# Mutations in a nanobody directed at a DUF3284 protein

The starting design was a 115-residue nanobody (VHH), modelled against a mostly helical surface of a DUF3284 domain-containing protein from *Schleiferilactobacillus*. Every structure and binding outcome here was computed, and none was measured.

Target sequence: MEIKETLNVPVKYLWHNILKSVLYDARKETGKPLTETQLTGLKYTKTFSNHQQATLQILTVEPEQEYAYTTTTARNAYTVRYVLTPAGDGKTTVVYTEKIDSKGGLQKANDFITSILLGWQRKRGFKKMLKQMEETYQQA

Starting nanobody: QLQLVESGGGLVQAGGSMRLSCAASRNLFFGYEGWHRQAPGKQRELVAKIELGIPDHADSVKGRFTISRDNTKNTVYLQMNSLKVEDTAVYYCAAEGIFSHSAYWGQGTQVTVSS

Structure prediction before any mutation:
């Protein structure tokens, strides 16, 4: 899945929100007082709200440019990437990509089957969440 | 710190209705919001969720419970109709941030359904 949106927010604001979330999660799950420069390559076990566990590995943390990570389970590897580009006039273009790689060529991924079947609705929902971030910036 | 605060629980007679609320103390961006419950002596279970705007309900509550969100109040609701004694539990709201999937949990609210 790929989503491209231009938001009426500066790249620094968007990056700040991404980085804050990533640091919070990494510190919580590892118990370590991690800093931004320690994130790239970091690998840790993560427990989701549905009690499922996965191995998370941070691939890329390039300030104001790119954040990427992979989440690995026994059956799937799930790669997420955010690419940020200033678009002039205090705007930012976000390219969000997600890719699912099933281990052993299996086509069924129990955690994400509904997401595949409703891909258009999932894209709409993600765009709506980005617009909420834009609205929060403009109200502050 | 972000906190999720549940409200609306209490005592209700079987066949009755109740609405639970979950308010976030800060305006954050969630890709997942859900209600879970834990009955005495049982494991915590998912009741309903909204994931990227797509609601889903456990089979045991379909047609009786409805999850919804009010973006203007940053609040998630669980409307519970046709309540049964078996619905008696502590209900927890949960959320995950859209960027890192950071998990946040509320303290829980008791729902007791009397016959």
């Amino acid at each position: 899945m790929e989503i491209k949106e231009t938001l009426n927010v500066p790249v620094k604001y968007l990056w700040h929100n991404i980085l804050k979330s990533v640091l919070y999660d990494a510190r919580k799950e590892t118990g370590k007082p991690l800093t931004e420069t320690q994130l790239t390559g970091l690998k840790y076990t993560k427990t989701f709200s549905n009690h499922q566990q996965a191995t998370l590995q941070i691939l890329t943390v390039e300030p104001e440019q790119e954040y990427a990570y992979t989440t690995t389970t026994a059956r799937n590897a799930y790669t997420v990437r955010y690419v940020l580009t200033p678009a002039g006039d205090g705007k930012t273009t976000v390219v969000y990509t997600e890719k699912i790689d099933s281990k052993g060529g299996l086509q069924k991924a129990n955690d994400f089957i509904t997401s595949i079947l409703l891909g258009w609705q999932r894209k709409r929902g993600f765009k709506k969440m980005l617009k909420q971030m834009e609205e929060t910036y403009q109200q502050a | 710190q972000l906190q999720l605060v549940e409200s609306g629980g209490g005592l209700v007679q079987a066949g009755g209705s109740m609405r639970l609320s979950c308010a976030a103390s800060r305006n954050l961006f969630f890709g997942y919001e859900g209600w879970h419950r834990q009955a005495p002596g049982k494991q915590r279970e998912l009741v309903a969720k909204i994931e990227l705007g797509i609601p889903d309900h456990a089979d045991s509550v379909k047609g009786r419970f409805t999850i919804s969100r009010d973006n203007t109040k940053n609040t998630v609701y669980l409307q519970m109709n046709s309540l049964k004694v078996e619905d008696t539990a502590v209900y927890y709201c949960a959320a995950e941030g859209i960027f890192s999937h950071s998990a946040y949990w509320g303290q829980g609210t008791q729902v007791t359904v009397s016959s």

Residues are numbered sequentially along each chain, not by an antibody scheme, and belong to the nanobody unless marked as the target's. In CDR3, Phe99 lay among target Asn17, Ile18, Ser21, Tyr82 and Met133, while Glu96, Ser100 and His101 hydrogen-bonded to target Ser49, Ser21 and Tyr69, respectively. Phe29 of CDR1 rested on target Met133, and Leu52 of CDR2 on target Arg122 and Phe126.

## Ile98 to Leu

Mutating Ile98 to Leu in CDR3 was predicted to strengthen binding. Leucine kept the hydrophobic contacts with target Phe126 and Met129, although a backbone hydrogen bond to target Tyr82 disappeared. The benefit may have arisen elsewhere: Lys49 now hydrogen-bonded to the target Thr114 backbone, and Glu51 and Ile54 reached target Leu117. This mutant became the current lead.

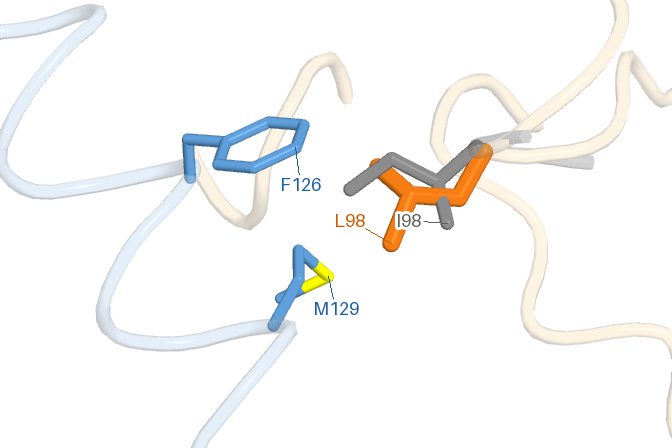
Ile98 (gray) to Leu (orange), with target Phe126 and Met129 (blue). Here and below, any dashes link polar atoms that lie close in one sampled model; the text goes by what most predictions agree on, which may be fewer bonds.

## Phe99 to Leu

Phe99 to Leu was predicted to be severely damaging. Phenylalanine had occupied a site including target Ile18, Tyr82 and Met133, and the mutant could not be placed reliably. Leucine, though hydrophobic, probably filled that space less well.

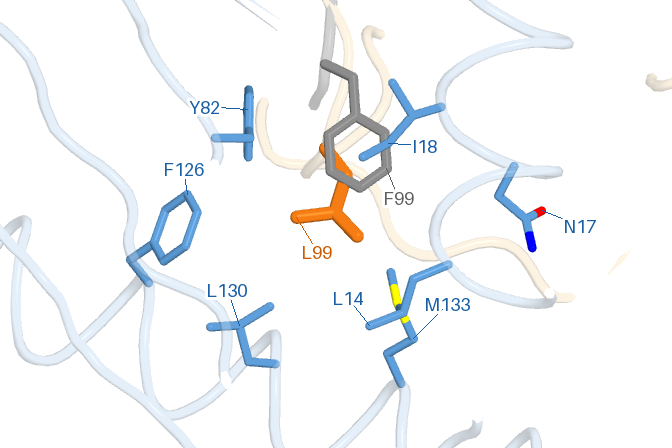
Phe99 to Leu, with target Ile18, Tyr82 and Met133.

## His101 to Leu

Changing His101 to Leu was predicted to weaken binding. Histidine had touched target Phe48 and hydrogen-bonded to target Tyr69, whereas leucine made only a backbone hydrogen bond to target Lys46. A branched nonpolar side chain may have fitted this partly polar site poorly.

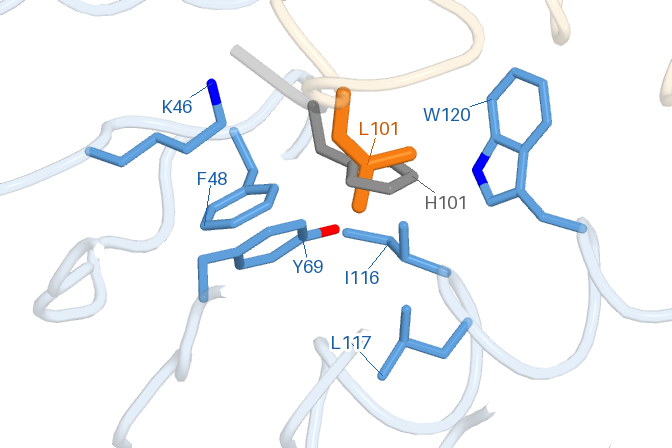
His101 to Leu, with target Lys46, Phe48 and Tyr69.

## Glu96 to Leu

Much weaker binding was predicted for Glu96 to Leu. Glutamate had hydrogen-bonded to the side chain and backbone of target Ser49, and the mutant had no dependable binding mode. A bulky hydrophobic group was probably ill suited to that polar loop.

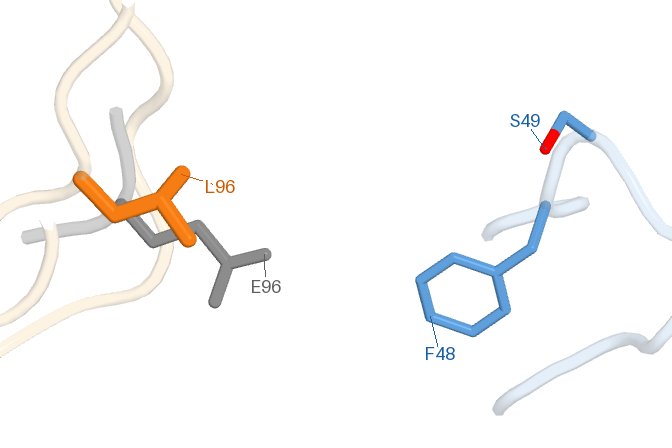
Glu96 to Leu, beside target Phe48 and Ser49.

## Tyr104 to Lys

At the end of CDR3, Tyr104 to Lys was predicted to be damaging. Lysine still met target Tyr24 but lost tyrosine's contact with target Lys28 and hydrogen bond to target Asp25. A positive charge near target Lys28 may also have been unfavorable.

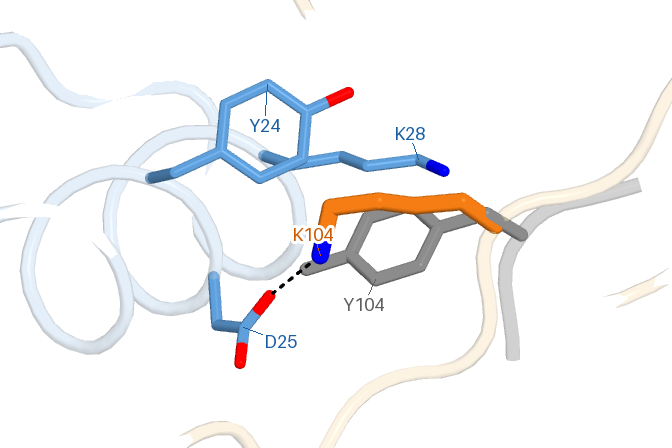
Tyr104 to Lys, with target Tyr24, Asp25 and Lys28.

## Phe29 to Asn and Phe99 to Leu

Together, Phe29 to Asn and Phe99 to Leu were predicted to weaken binding greatly. Both rings had contacted target Asn17 and Met133, and no convincing complex formed without them. Because Leu99 alone had been similarly disruptive, the effect of Asn29 remained unclear.

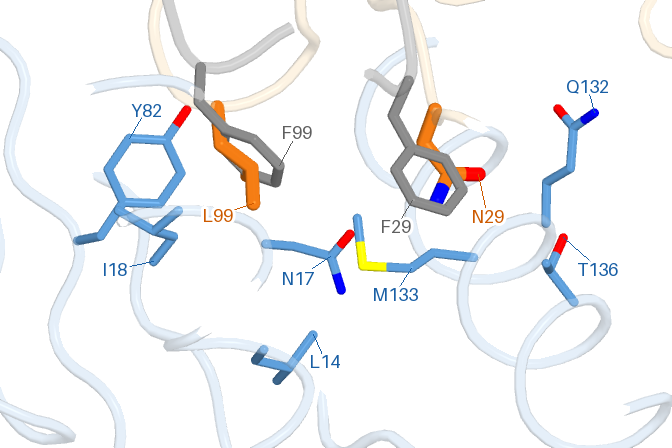
Phe29 to Asn and Phe99 to Leu, with target Asn17 and Met133.

## Phe29 to Leu

Phe29 to Leu was predicted to be damaging. Phenylalanine had spanned target Asn17, Met133 and Thr136, but leucine reached only the methionine. The broader ring probably covered this helical surface better.

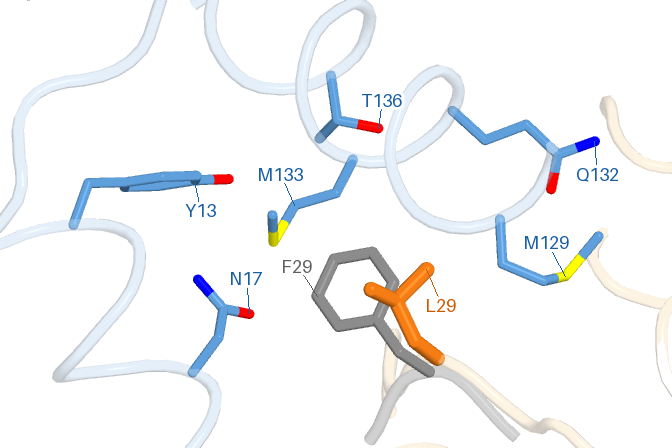
Phe29 to Leu, with target Asn17, Met133 and Thr136.

## Glu96 to Gln and Phe99 to Met

Pairing Glu96 to Gln with Phe99 to Met was predicted to be highly damaging. The original residues had engaged target Ser49 and the site around target Ile18, respectively. The mutant's position on the target was uncertain, and neither mutation could be singled out as the cause.

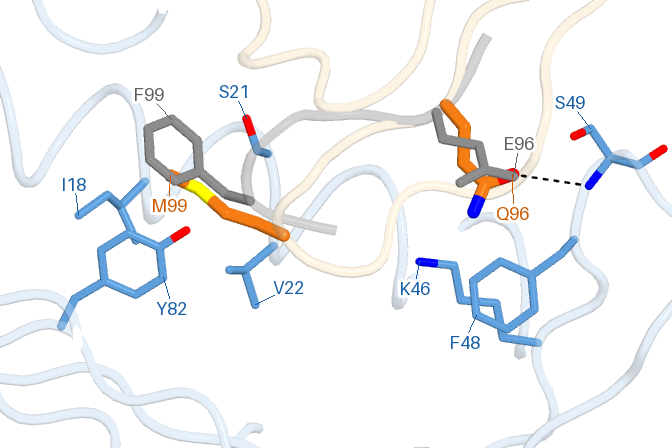
Glu96 to Gln and Phe99 to Met, with target Ile18, Ser49 and Tyr82.

## Tyr32 to Asn

In CDR1, Tyr32 to Asn was predicted to weaken binding. Tyrosine had leaned on target Ser49, whereas the smaller asparagine met target Phe112. Contacts with target Thr114 and Leu117 also disappeared, suggesting that the ring had helped seat the nanobody.

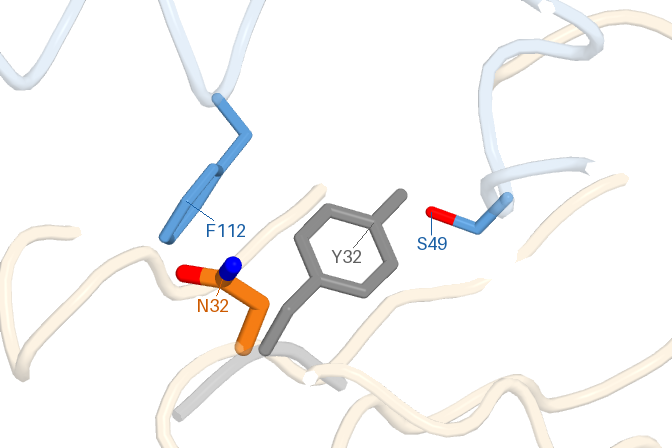
Tyr32 to Asn, with target Ser49 and Phe112.

## Ser100 to Thr and His101 to Gly

Ser100 to Thr with His101 to Gly was predicted to be tolerated, leaving the current lead unchanged. Threonine exchanged serine's hydrogen bond to target Ser21 for packing against target Ser21 and Val22 and a backbone hydrogen bond to target Lys46. Glycine only grazed target Phe48 and lost the bond to target Tyr69, so gains and losses may have cancelled.

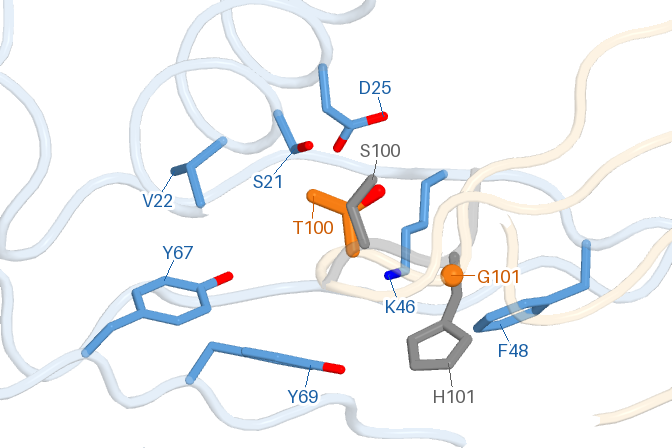
Ser100 to Thr and His101 to Gly, with target Ser21, Val22 and Phe48.

## Asp56 to Asn

Asp56 to Asn in CDR2 was predicted to be neutral and was not kept. Aspartate had touched target Ile116, while asparagine found no consistent partner, suggesting that this contact contributed little.

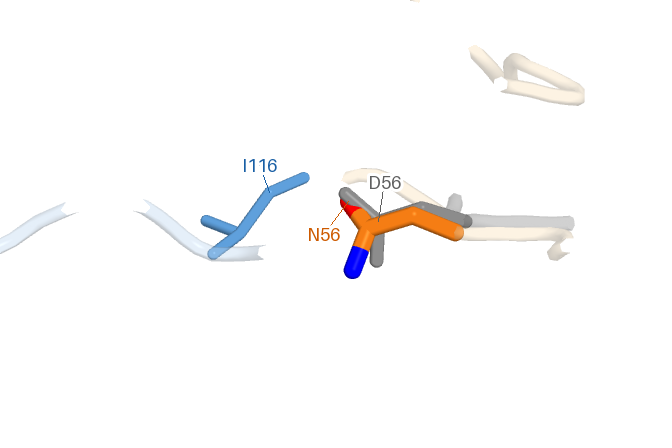
Asp56 to Asn, beside target Ile116.

## Ser102 to Tyr and Ala103 to Ser

Sharply weakened binding was predicted for Ser102 to Tyr with Ala103 to Ser, both in CDR3. Ser102 had hydrogen-bonded to target Asp25 and Glu29, and Ala103 had nestled against target Phe48 and Ser49. No reliable arrangement emerged; tyrosine may have crowded the site, although the two effects were not separated.

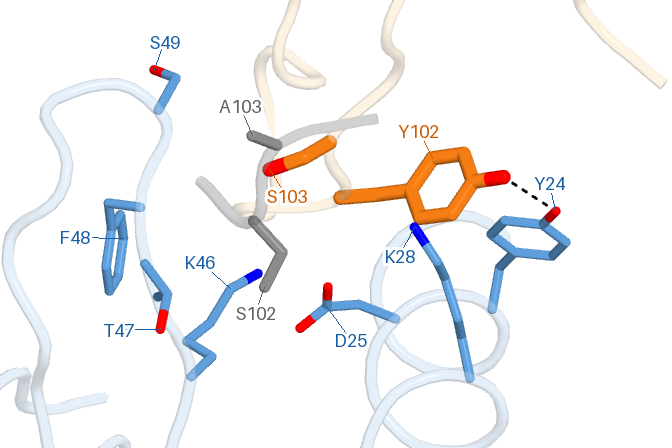
Ser102 to Tyr and Ala103 to Ser, with target Asp25, Phe48 and Ser49.

## Ser102 to Ile

Ser102 to Ile was predicted to be severely damaging. The mutant could not be positioned with confidence. Isoleucine probably added too much bulk while removing a hydroxyl suited to target Asp25 and Glu29.

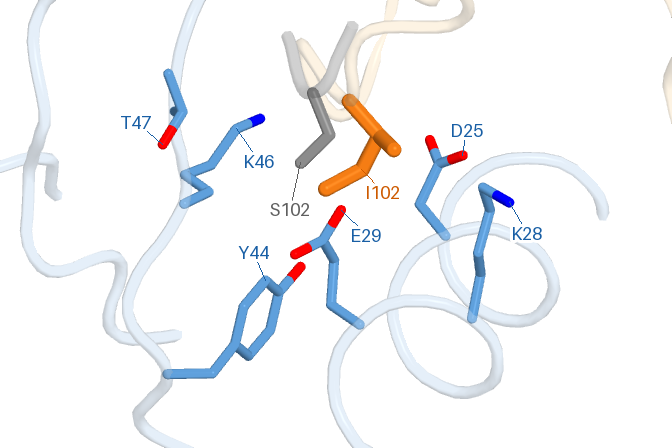
Ser102 to Ile, with target Asp25 and Glu29.

## Ser102 to Lys

Mutating Ser102 to Lys was predicted to weaken binding greatly. Lysine formed a salt bridge with target Glu29, but serine's hydrogen bond to target Asp25 vanished, as did contacts elsewhere with target Thr114 and Leu117. Small size apparently mattered more here than complementary charge.

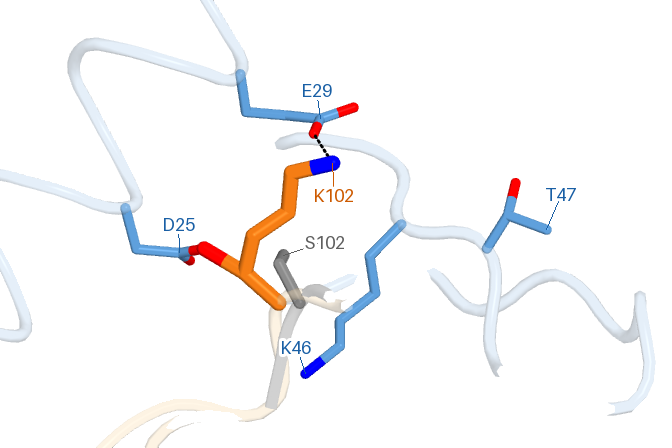
Ser102 to Lys, with target Asp25 and Glu29.

## Leu52 to Phe and Glu96 to Thr

The combination of Leu52 to Phe and Glu96 to Thr was predicted to be tolerated but was not carried forward. Phenylalanine kept target Arg122, Gly125 and Phe126 as neighbors and traded target Leu117 for Leu118. Threonine let go of target Ser49. The nanobody shifted, and a new salt bridge from Glu51 to target Arg122 may have helped compensate.

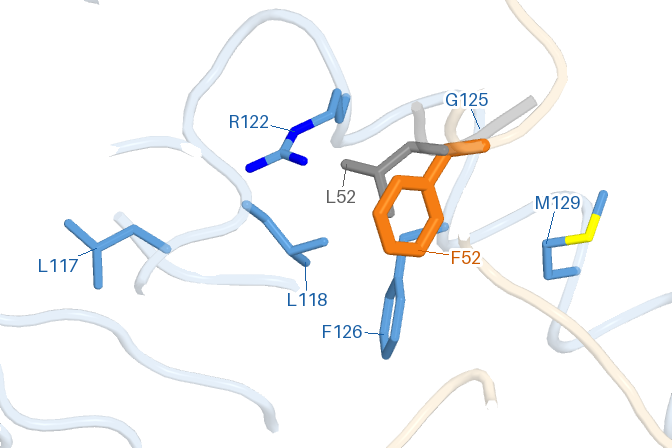
Leu52 to Phe, with target Leu118, Arg122 and Phe126.

## Gly53 to Arg

Gly53 to Arg in CDR2 was predicted to be advantageous. Glycine had scarcely reached target Lys128 and Met129, whereas arginine lay against both, its long side chain presumably adding useful packing despite the nearby positive charge. Framework Asn71 also met target Gln132, and the Phe99 backbone hydrogen-bonded to target Tyr67. Arg53 joined Leu98 in the current lead.

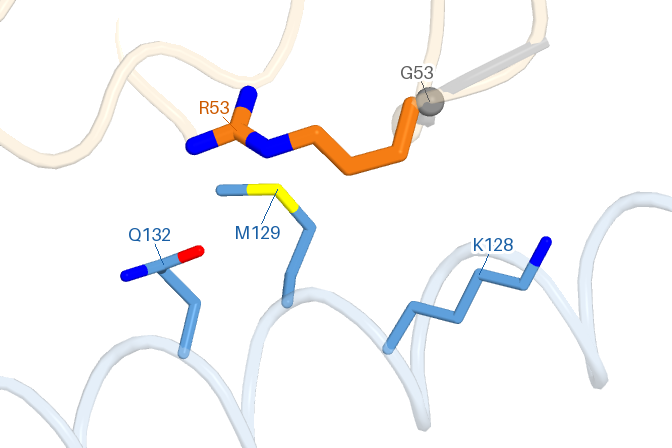
Gly53 to Arg, with target Lys128, Met129 and Gln132.

## Leu52 to Tyr

Relative to the current lead, Leu52 to Tyr was predicted to weaken binding. Tyrosine added target Leu118 and Phe126 to leucine's contacts with target Arg122 and Gly125. However, Leu28, Tyr32 and Arg53 parted from target Tyr24, Ser49 and Lys128, respectively, which may have outweighed the local gain.

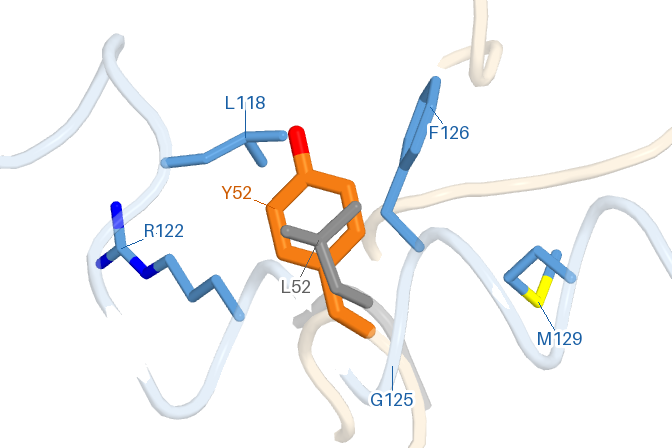
Leu52 to Tyr, with target Leu118, Arg122 and Phe126.

## Gly97 to Asn and Ser100 to Thr

Stronger binding was predicted for Gly97 to Asn with Ser100 to Thr, both in CDR3. Where glycine had lacked a stable partner, asparagine hydrogen-bonded to the target Ser21 backbone. Threonine gave up serine's bonds to that residue, lay against target Val22 and Leu56, and hydrogen-bonded to target Asp25 and, through its backbone, target Lys46. Neither mutation was tested alone, and both entered the current lead.

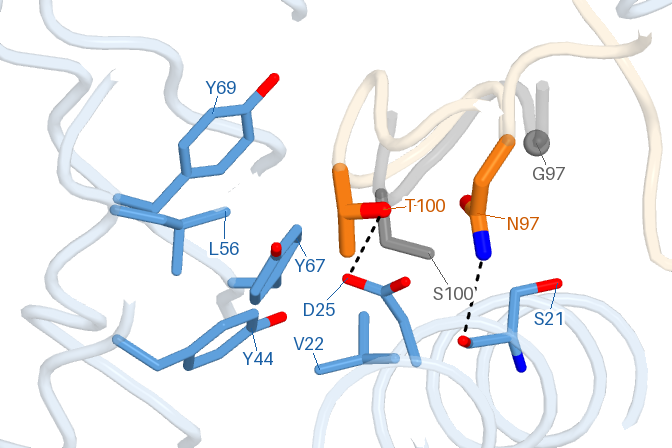
Gly97 to Asn and Ser100 to Thr, with target Ser21, Val22, Asp25 and Leu56.

## The final design

The best design combined Gly53 to Arg, Gly97 to Asn, Ile98 to Leu and Ser100 to Thr. Its interface was modelled with confidence, and it was predicted to bind far more strongly than the starting design.

Final nanobody: QLQLVESGGGLVQAGGSMRLSCAASRNLFFGYEGWHRQAPGKQRELVAKIELRIPDHADSVKGRFTISRDNTKNTVYLQMNSLKVEDTAVYYCAAENLFTHSAYWGQGTQVTVSS

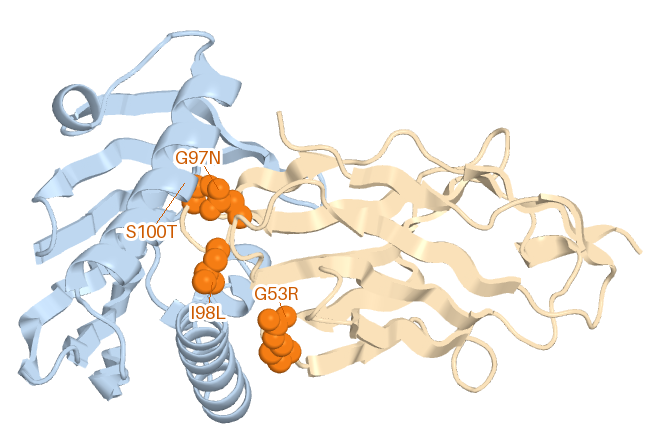
The final complex, with the target pale blue, the nanobody pale orange and the mutated side chains as orange spheres.

## What the predictions favored

The predictions favored an interface carried by CDR3 and supported by the other two loops. Aromatic residues were preferred at Phe99 and Phe29, around target Met133, at Tyr104, beside target Tyr24, and at Tyr32, beside target Ser49. Leucine was favored at position 98, and arginine at position 53 along target Lys128 and Met129.

The favored polar features were a small serine at position 102 facing target Asp25, Asn97 paired with Thr100 near target Ser21 and Val22, Glu96 at target Ser49, and His101 against target Phe48. The last two could give way to threonine and glycine, respectively, within double mutants. The predictions argued against larger side chains at position 102, even positively charged lysine, against leucine at 96 or 101 and tyrosine at 52, and against giving up the aromatic rings, above all that of Phe99.